Client: The target is a RusA family crossover junction endodeoxyribonuclease from Caulobacteraceae.

Target sequence: MSNEIDNLKWLGGAVVRGRTIGDVWQFEINEVTSQARVYKQALHEFFRTQMPLRPKWGEFEVDVQIHLNPNFPQIDVDNVAKAVLDGIKSHVFVDDSQIMRLLVEKLPSESEKLFIEVRKR

Starting binder: EALRLRKERKLSREEVELAKRLEEYLKEIRKELSKMDVYDIMEVIMKFFKENGVKNSDVESMEADKSGNLEFAFASGLIIEIPKEFLRKR

Structure prediction before any mutation:
Amino acid sequence: MSNEIDNLKWLGGAVVRGRTIGDVWQFEINEVTSQARVYKQALHEFFRTQMPLRPKWGEFEVDVQIHLNPNFPQIDVDNVAKAVLDGIKSHVFVDDSQIMRLLVEKLPSESEKLFIEVRKR
Amino acid sequence: EALRLRKERKLSREEVELAKRLEEYLKEIRKELSKMDVYDIMEVIMKFFKENGVKNSDVESMEADKSGNLEFAFASGLIIEIPKEFLRKR
């Protein structure tokens, strides 16, 4: 599954990129913040122009990787997760209650970005 | 059931006490937790950590697996595992 999606081209631009195959969606967001409005605006524009979707009912699994440079200010895993999930709901799934598995983790990196994978069960 | 603690080095007194207070707290609110979705339960537990002196930067990861168990990993190397039985009515 993930190997097939790795061969797909990314949709989108400088701030938000995404790709999908079947019931798997991957997003890369070049901003780490706890401000939900930032993600809502960027993701809404991406979904409107690059990847039009209808939200689905059912059960989902979500992984959120928070890539941080060692010099980046301290951030909260739960605040970032809440902010980005607020930006994804109403596009891929209807509500956060549909998330049956969630992993949110900080990973060291040279750049600050989110990598999100969403899978429908 | 009891919370499961893991760490490569010896647990500090403060870490043992934090885990014990979390266990007592989860038992107190278990009825409410059983009505919550997974994401909301994780937020409740993160709020508990913050109210008990855990800095936000101290939590490196949080996970809810597909069986309903939770795990929180700390920068110190401490891992707190919460079996689903703590989160649901008996």
């Amino acid at each position: 599954m993930s190997n097939e999606i790795d061969n797909l081209k990314w949709l989108g631009g400088a701030v938000v990129r995404g790709r999908t195959i079947g019931d798997v969606w991957q997003f890369e967001i070049n901003e780490v913040t706890s401000q939900a409005r930032v993600y809502k605006q960027a993701l809404h524009e991406f979904f409107r122009t690059q990847m039009p979707l209808r939200p689905k009912w059912g059960e989902f699994e979500v992984d959120v990787q928070i890539h941080l440079n060692p010099n980046f200010p301290q951030i909260d895993v739960d605040n970032v997760a809440k902010a980005v999930l607020d930006g994804i709901k109403s596009h891929v799934f209807v509500d956060d209650s549909q998330i049956m598995r969630l992993l949110v983790e900080k990973l060291p990196s040279e750049s600050e970005k989110l990598f999100i994978e969403v899978r429908k069960r | 059931e009891a919370l499961r603690l893991r760490k490569e080095r010896k647990l500090s007194r403060e870490e043992v006490e934090l885990a014990k207070r979390l266990e007592e707290y989860l038992k107190e609110i278990r009825k409410e937790l059983s009505k919550m979705d997974v994401y909301d339960i994780m937020e409740v537990i993160m709020k508990f950590f913050k109210e008990n002196g855990v800095k936000n930067s101290d939590v490196e990861s949080m996970e809810a697996d597909k069986s309903g168990n939770l795990e929180f990993a700390f920068a110190s190397g401490l891992i707190i595992e919460i079996p689903k039985e703590f989160l649901r009515k008996r």

Consultant: All structures and changes in binding here are predictions, not measurements.

Client: What does Tyr39→Thr/Glu60→Val do to the binder?

Consultant: The pair is predicted to be helpful and becomes the working design. Tyr39, in the binder's second helix, hydrogen-bonds to the backbone of target Lys82 and rests against Leu85 and Leu102; the smaller Thr only grazes that area. On the binder's second strand, Val60 keeps the backbone hydrogen bond to target Lys106, and binder Asn56 gains one to the same residue. Valine suits strands, which may help, but neither mutation can be credited alone.

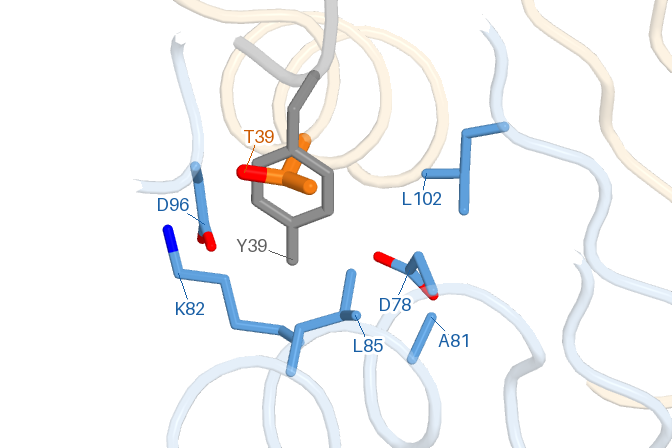
Tyr39→Thr near target Lys82, Leu85 and Leu102, with the old side chain gray, the new one orange and target residues blue. These views use one predicted model apiece and draw its polar contacts as dashes; only those that persist from model to model count as bonds in the text.

Client: And Met42→Gln/Lys66→Arg?

Consultant: This is predicted to be very harmful, leaving no reliable binding arrangement. Binder Met42, in the second helix, lies against target Leu102, and loop residue Lys66 against target Glu61 and Arg101. A polar amide may be a poor partner for leucine, though Arg66 could share the blame.

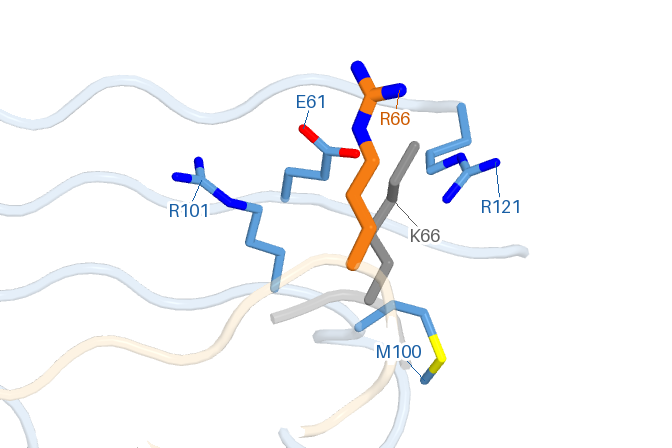
Lys66→Arg laid onto the earlier pose, near target Glu61 and Arg101.

Client: What about Lys66→Trp alone?

Consultant: It is predicted to be harmless, with no real gain, so Lys stays. Trp still touches target Glu61 and Arg101, adds a hydrogen bond to Glu61, and reaches Glu59, Met100 and Arg121. Those extra contacts bring no evident benefit.

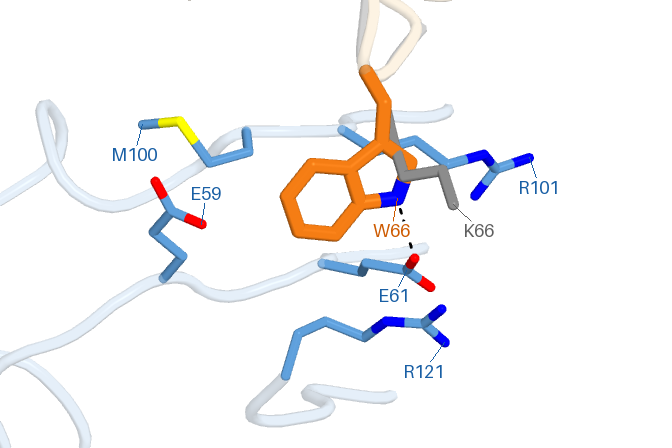
Lys66→Trp among target Glu59, Glu61, Met100, Arg101 and Arg121.

Client: How does Val60→Ile/Glu63→Arg fare?

Consultant: The prediction is that it is severely harmful. Ile60 preserves the backbone bond to target Lys106, although binder Asn56 loses its own. Farther along the strand, Arg63 still touches target Leu103 but gives up Glu63's salt bridge with Arg101. Facing that arginine with another positive charge is the likelier cause.

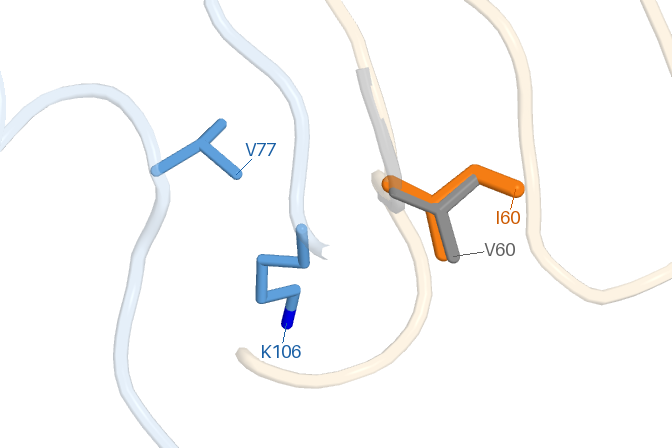
Val60→Ile near target Val77 and Lys106.

Client: What happens with Val38→Ile?

Consultant: This mutation is predicted to be helpful, and it joins the working design. In the binder's second helix, Val38 touches target Ile99, whereas the longer Ile reaches Met100 and Leu102. Binder Asp65 now meets target Arg101, and binder Lys66 moves from Arg101 to form a backbone hydrogen bond with Met100. Binder Asn56 loses its bond to target Lys106, but better hydrophobic filling and longer backbone pairing seem to outweigh that.

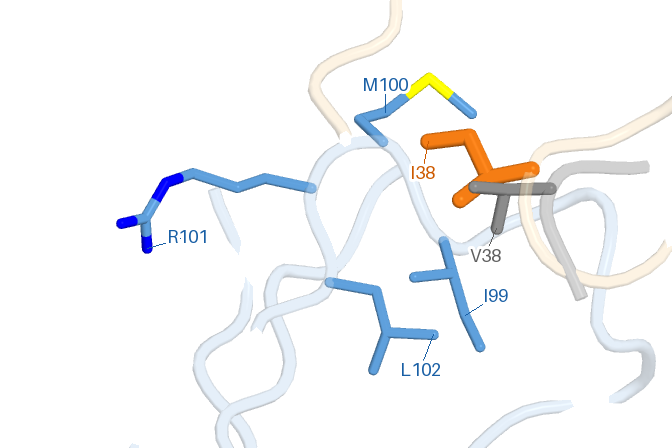
Val38→Ile beside target Ile99, Met100 and Leu102.

Client: And Ala64→Thr?

Consultant: It is predicted to be strongly harmful. This binder strand residue pairs with the backbone of target Leu102, and Thr even adds a hydrogen bond there. However, the contacts of binder Asp65 and Lys66 with target Arg101 and Met100 disappear. The branched side chain may pry the end of the strand away.

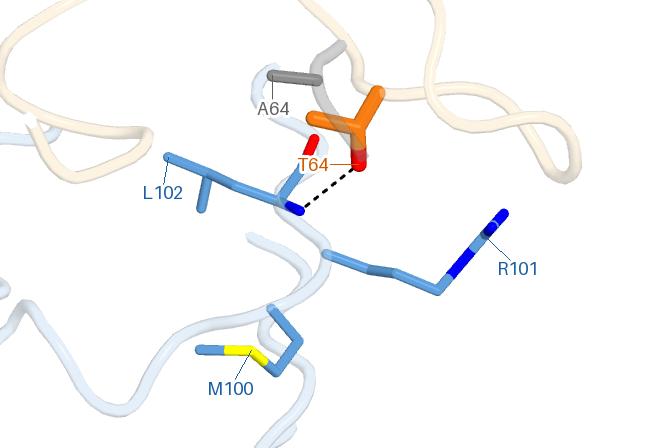
Ala64→Thr beside target Met100, Arg101 and Leu102.

Client: What about Met46→Ala/Glu63→Gln?

Consultant: Together they are predicted to be harmful. Binder Ala46, in the second helix, still touches target Asp78 but offers less surface than Met. Gln63 stays against target Leu103 and trades the Arg101 salt bridge for a neutral hydrogen bond. Either the lost bulk or the lost charge could account for this.

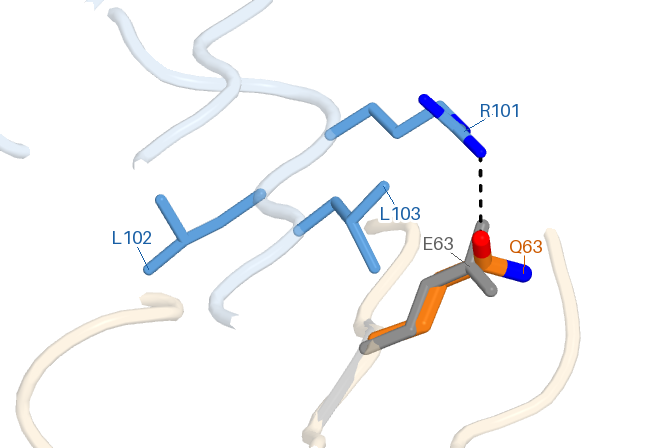
Glu63→Gln near target Arg101 and Leu103.

Client: How about Asp37→Tyr/Glu63→Ser?

Consultant: That candidate is also predicted to be harmful. In a binder loop, Tyr37 keeps the contact with target Ser97 and removes a negative charge near target Asp95. But Ser63 cannot form the salt bridge with target Arg101, and binder Ile38 loses touch with Met100 and Leu102. These losses may outweigh any relief of repulsion.

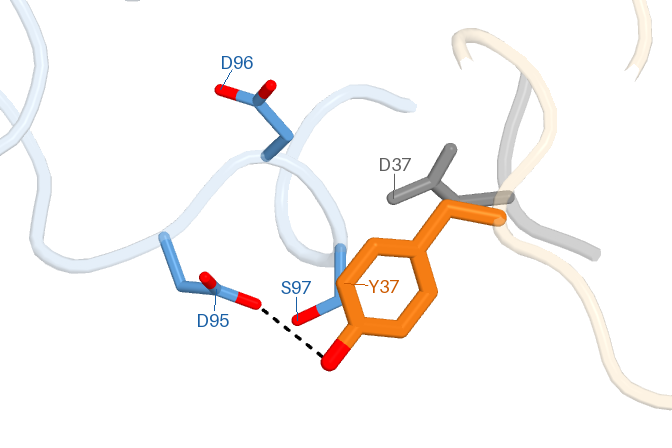
Asp37→Tyr near target Asp95, Asp96 and Ser97.

Client: What does Asn56→Leu do?

Consultant: On its own, it is predicted to be very harmful. Asn56, in a binder loop, hydrogen-bonds to target Asp76. Leu still touches that carboxylate but cannot bond to it, and the distant contacts of binder Asp65 and Lys66 also vanish. The amide appears to help anchor the binder.

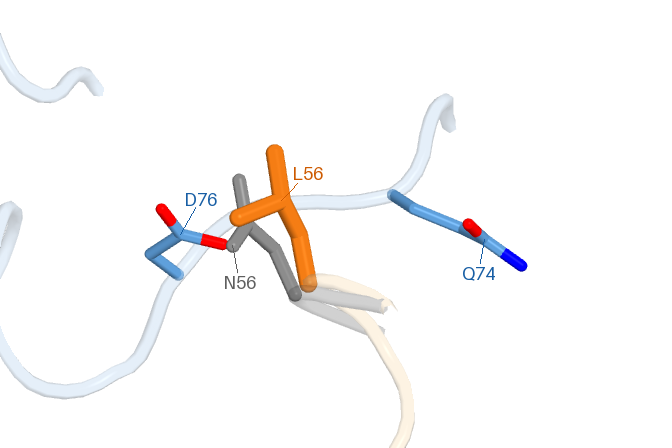
Asn56→Leu near target Gln74 and Asp76.

Client: And Asp37→Glu/Ala64→Pro?

Consultant: These are predicted to be highly harmful, and no dependable complex emerges. Glu37 retains the negative charge that sat near target Asp95. Proline lacks a backbone NH and fits strands poorly, so it probably disrupts the pairing with target Leu102, though its effect is not isolated.

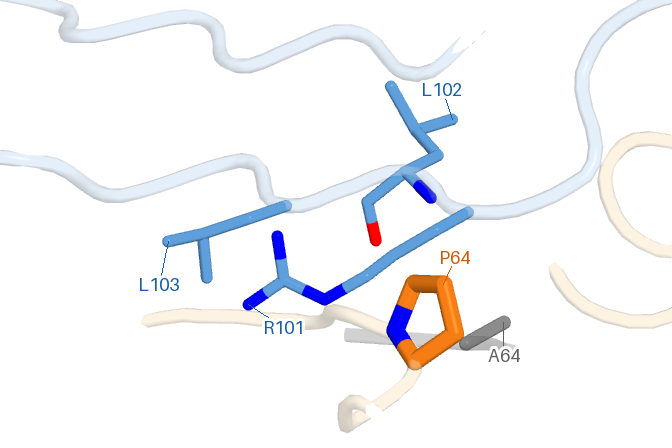
Ala64→Pro laid onto the earlier pose, near target Arg101, Leu102 and Leu103.

Client: What about Asp37→Asn/Met42→Leu?

Consultant: The combination is predicted to be helpful, and both mutations enter the working design. Asn37 still meets target Ser97, without the like charge near Asp95. Leu42 maintains the hydrophobic contact with target Leu102, and binder Ile38 adds one with Ile99. Reduced repulsion, a snugger fit or both could be responsible.

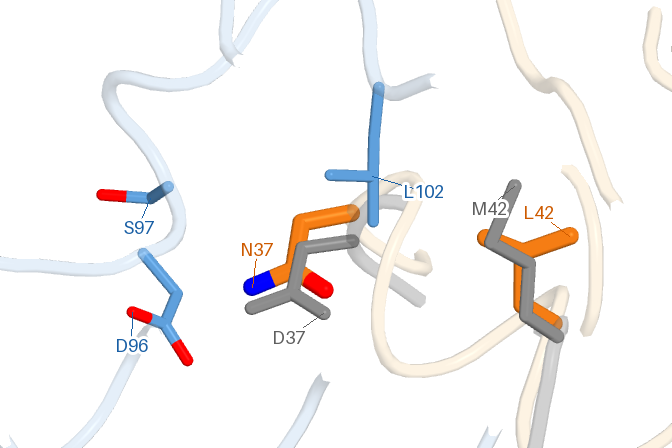
Asp37→Asn and Met42→Leu near target Asp96, Ser97 and Leu102.

Client: How does Glu43→Gln/Asp58→Val turn out?

Consultant: It is predicted to be severely harmful, with no trustworthy placement of the binder. Neither Glu43, in the binder's second helix, nor Asp58, in its loop, touches the target consistently, so contacts do not explain this. Asp58 might support the loop's shape.

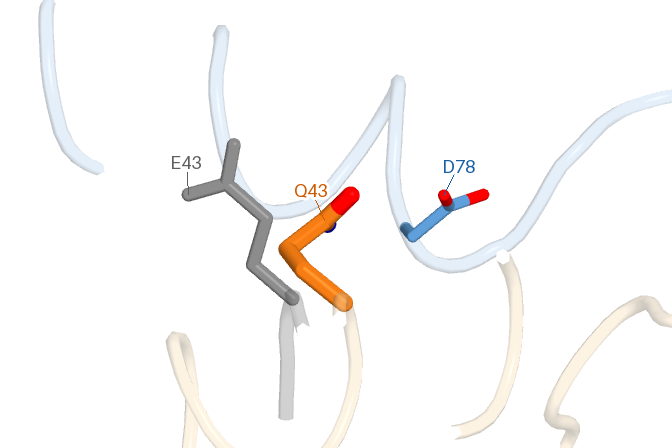
Glu43→Gln laid onto the earlier pose, near target Asp78.

Client: And Glu43→Gln/Lys50→Arg?

Consultant: This pair is predicted to be harmless but no better, and is not kept. Gln43 reaches target Asp78 and Lys82 and hydrogen-bonds to Asn79. In the same binder helix, Arg50 keeps the salt bridge with target Asp78 and adds one with Asp76. Binder Asn56 trades its Asp76 hydrogen bond for other contacts, and binder Val59 leaves target Val77, so gains and losses may cancel.

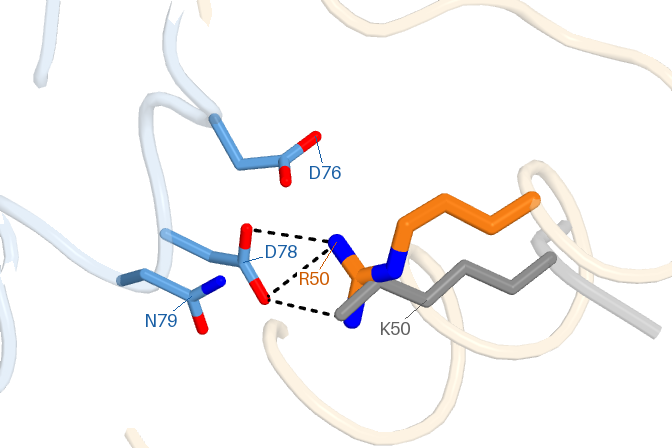
Lys50→Arg near target Asp76, Asp78 and Asn79.

Client: What about Leu42→Val/Asn56→Tyr?

Consultant: They are predicted to be very harmful, and no credible complex forms. The shorter Val42 may fall short of target Leu102, while Tyr56 replaces the small amide that bonds to target Asp76 with a bulky ring. The earlier Leu56 result casts suspicion on the ring, without clearing Val42.

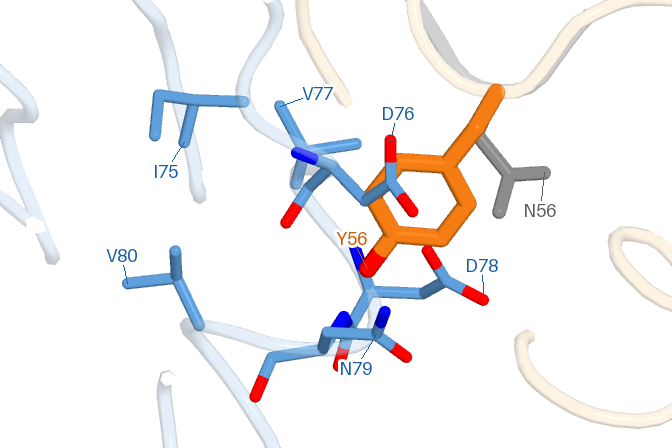
Asn56→Tyr laid onto the earlier pose, near target Asp76, Val77 and Asp78.

Client: And Met46→Lys/Asn56→Phe?

Consultant: Here too the change is predicted to be strongly harmful. The binder shifts, and neither new residue holds a lasting contact where the old ones met target Asp78 and Asp76. Binder Leu42, Lys50 and Val59 also lose their partners, target Leu102, Asp78 and Val77. This fits a need for the amide at 56, though Lys46 may contribute.

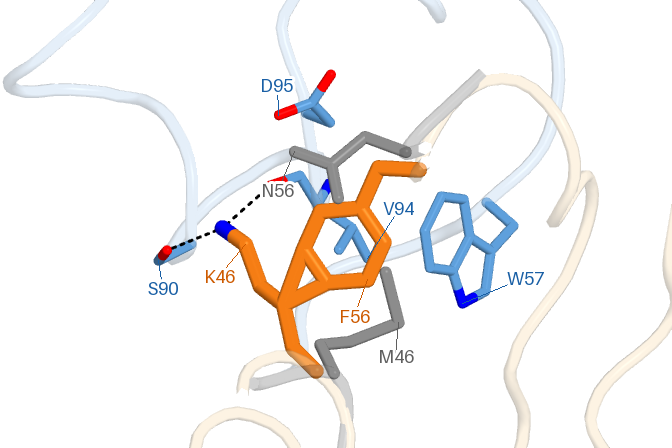
Asn56→Phe and Met46→Lys, with the old binder laid onto the new pose, and target Trp57, Ser90, Val94 and Asp95 drawn.

Client: What does Leu26→Ile/Val60→Thr do?

Consultant: It is predicted to be harmless, leaving the working design as it is. Position 26, in the binder's first helix, makes no regular target contact with either residue. Thr60 keeps the backbone bond to target Lys106, probably because it is branched like Val and similarly suited to a strand.

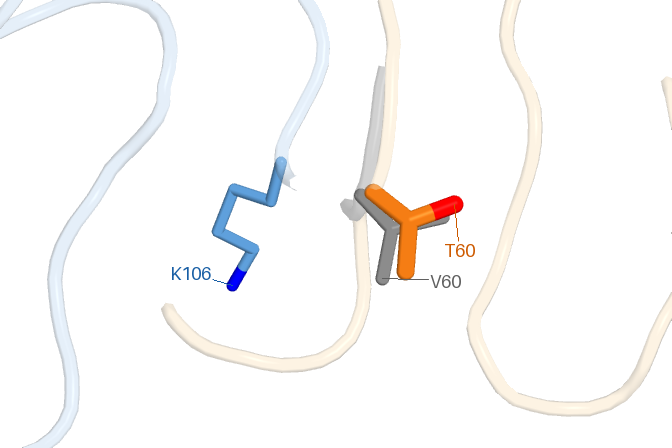
Val60→Thr beside target Lys106.

Client: And Glu43→Gln by itself?

Consultant: Alone, it is predicted to be harmless, with no gain to carry forward. Gln43 picks up a contact with target Lys82, while binder Val59 loses its contact with target Val77. This points to Asp58→Val as the likely source of harm in their earlier pairing.

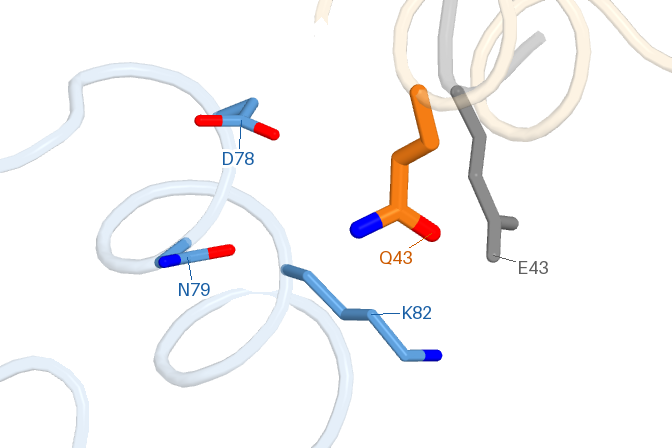
Glu43→Gln near target Asp78, Asn79 and Lys82.

Client: Which design is best overall?

Consultant: The one carrying Asp37→Asn/Val38→Ile/Tyr39→Thr/Met42→Leu/Glu60→Val. It is predicted to bind far better than the starting binder, with a confidently modelled interface.

Final binder: EALRLRKERKLSREEVELAKRLEEYLKEIRKELSKMNITDILEVIMKFFKENGVKNSDVVSMEADKSGNLEFAFASGLIIEIPKEFLRKR

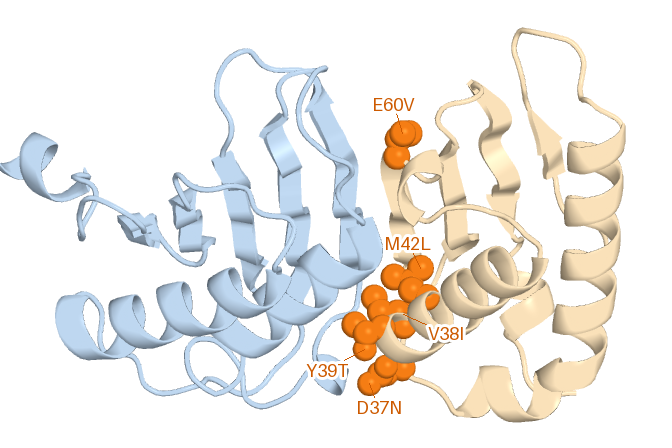
The final complex, with the target pale blue, the binder pale orange and side chains that differ from the start as orange spheres.

Client: So what does this target want from a binder?

Consultant: The predictions favor a strand that pairs with the target's backbone, with binder Val60, Met62, Ala64 and Lys66 bonding to target Lys106, Val104, Leu102 and Met100. Position 60 takes Val or Thr, while 64 does best with small Ala. Beside the strand, they favor hydrophobic side chains: Ile38 and Leu42 against the target's Ile99 to Leu102 stretch, and Val59 and Met62 against target Val77.

Around that core, they favor Glu63 opposite target Arg101, Met46 and a positive residue at 50 by target Asp78, Asn56 bonding to target Asp76, and neutral Asn37 near target Asp95. Binder Asp58 seems worth keeping despite having no steady contact.

They argue against Thr at 64 and Leu at 56. With less certainty, since these come in pairs, they also disfavor Pro at 64, aromatic rings at 56, Gln or Val at 42, and removing the negative charge at 63. Extra contacts alone, as with Trp66 or Gln43, do not ensure better predicted binding.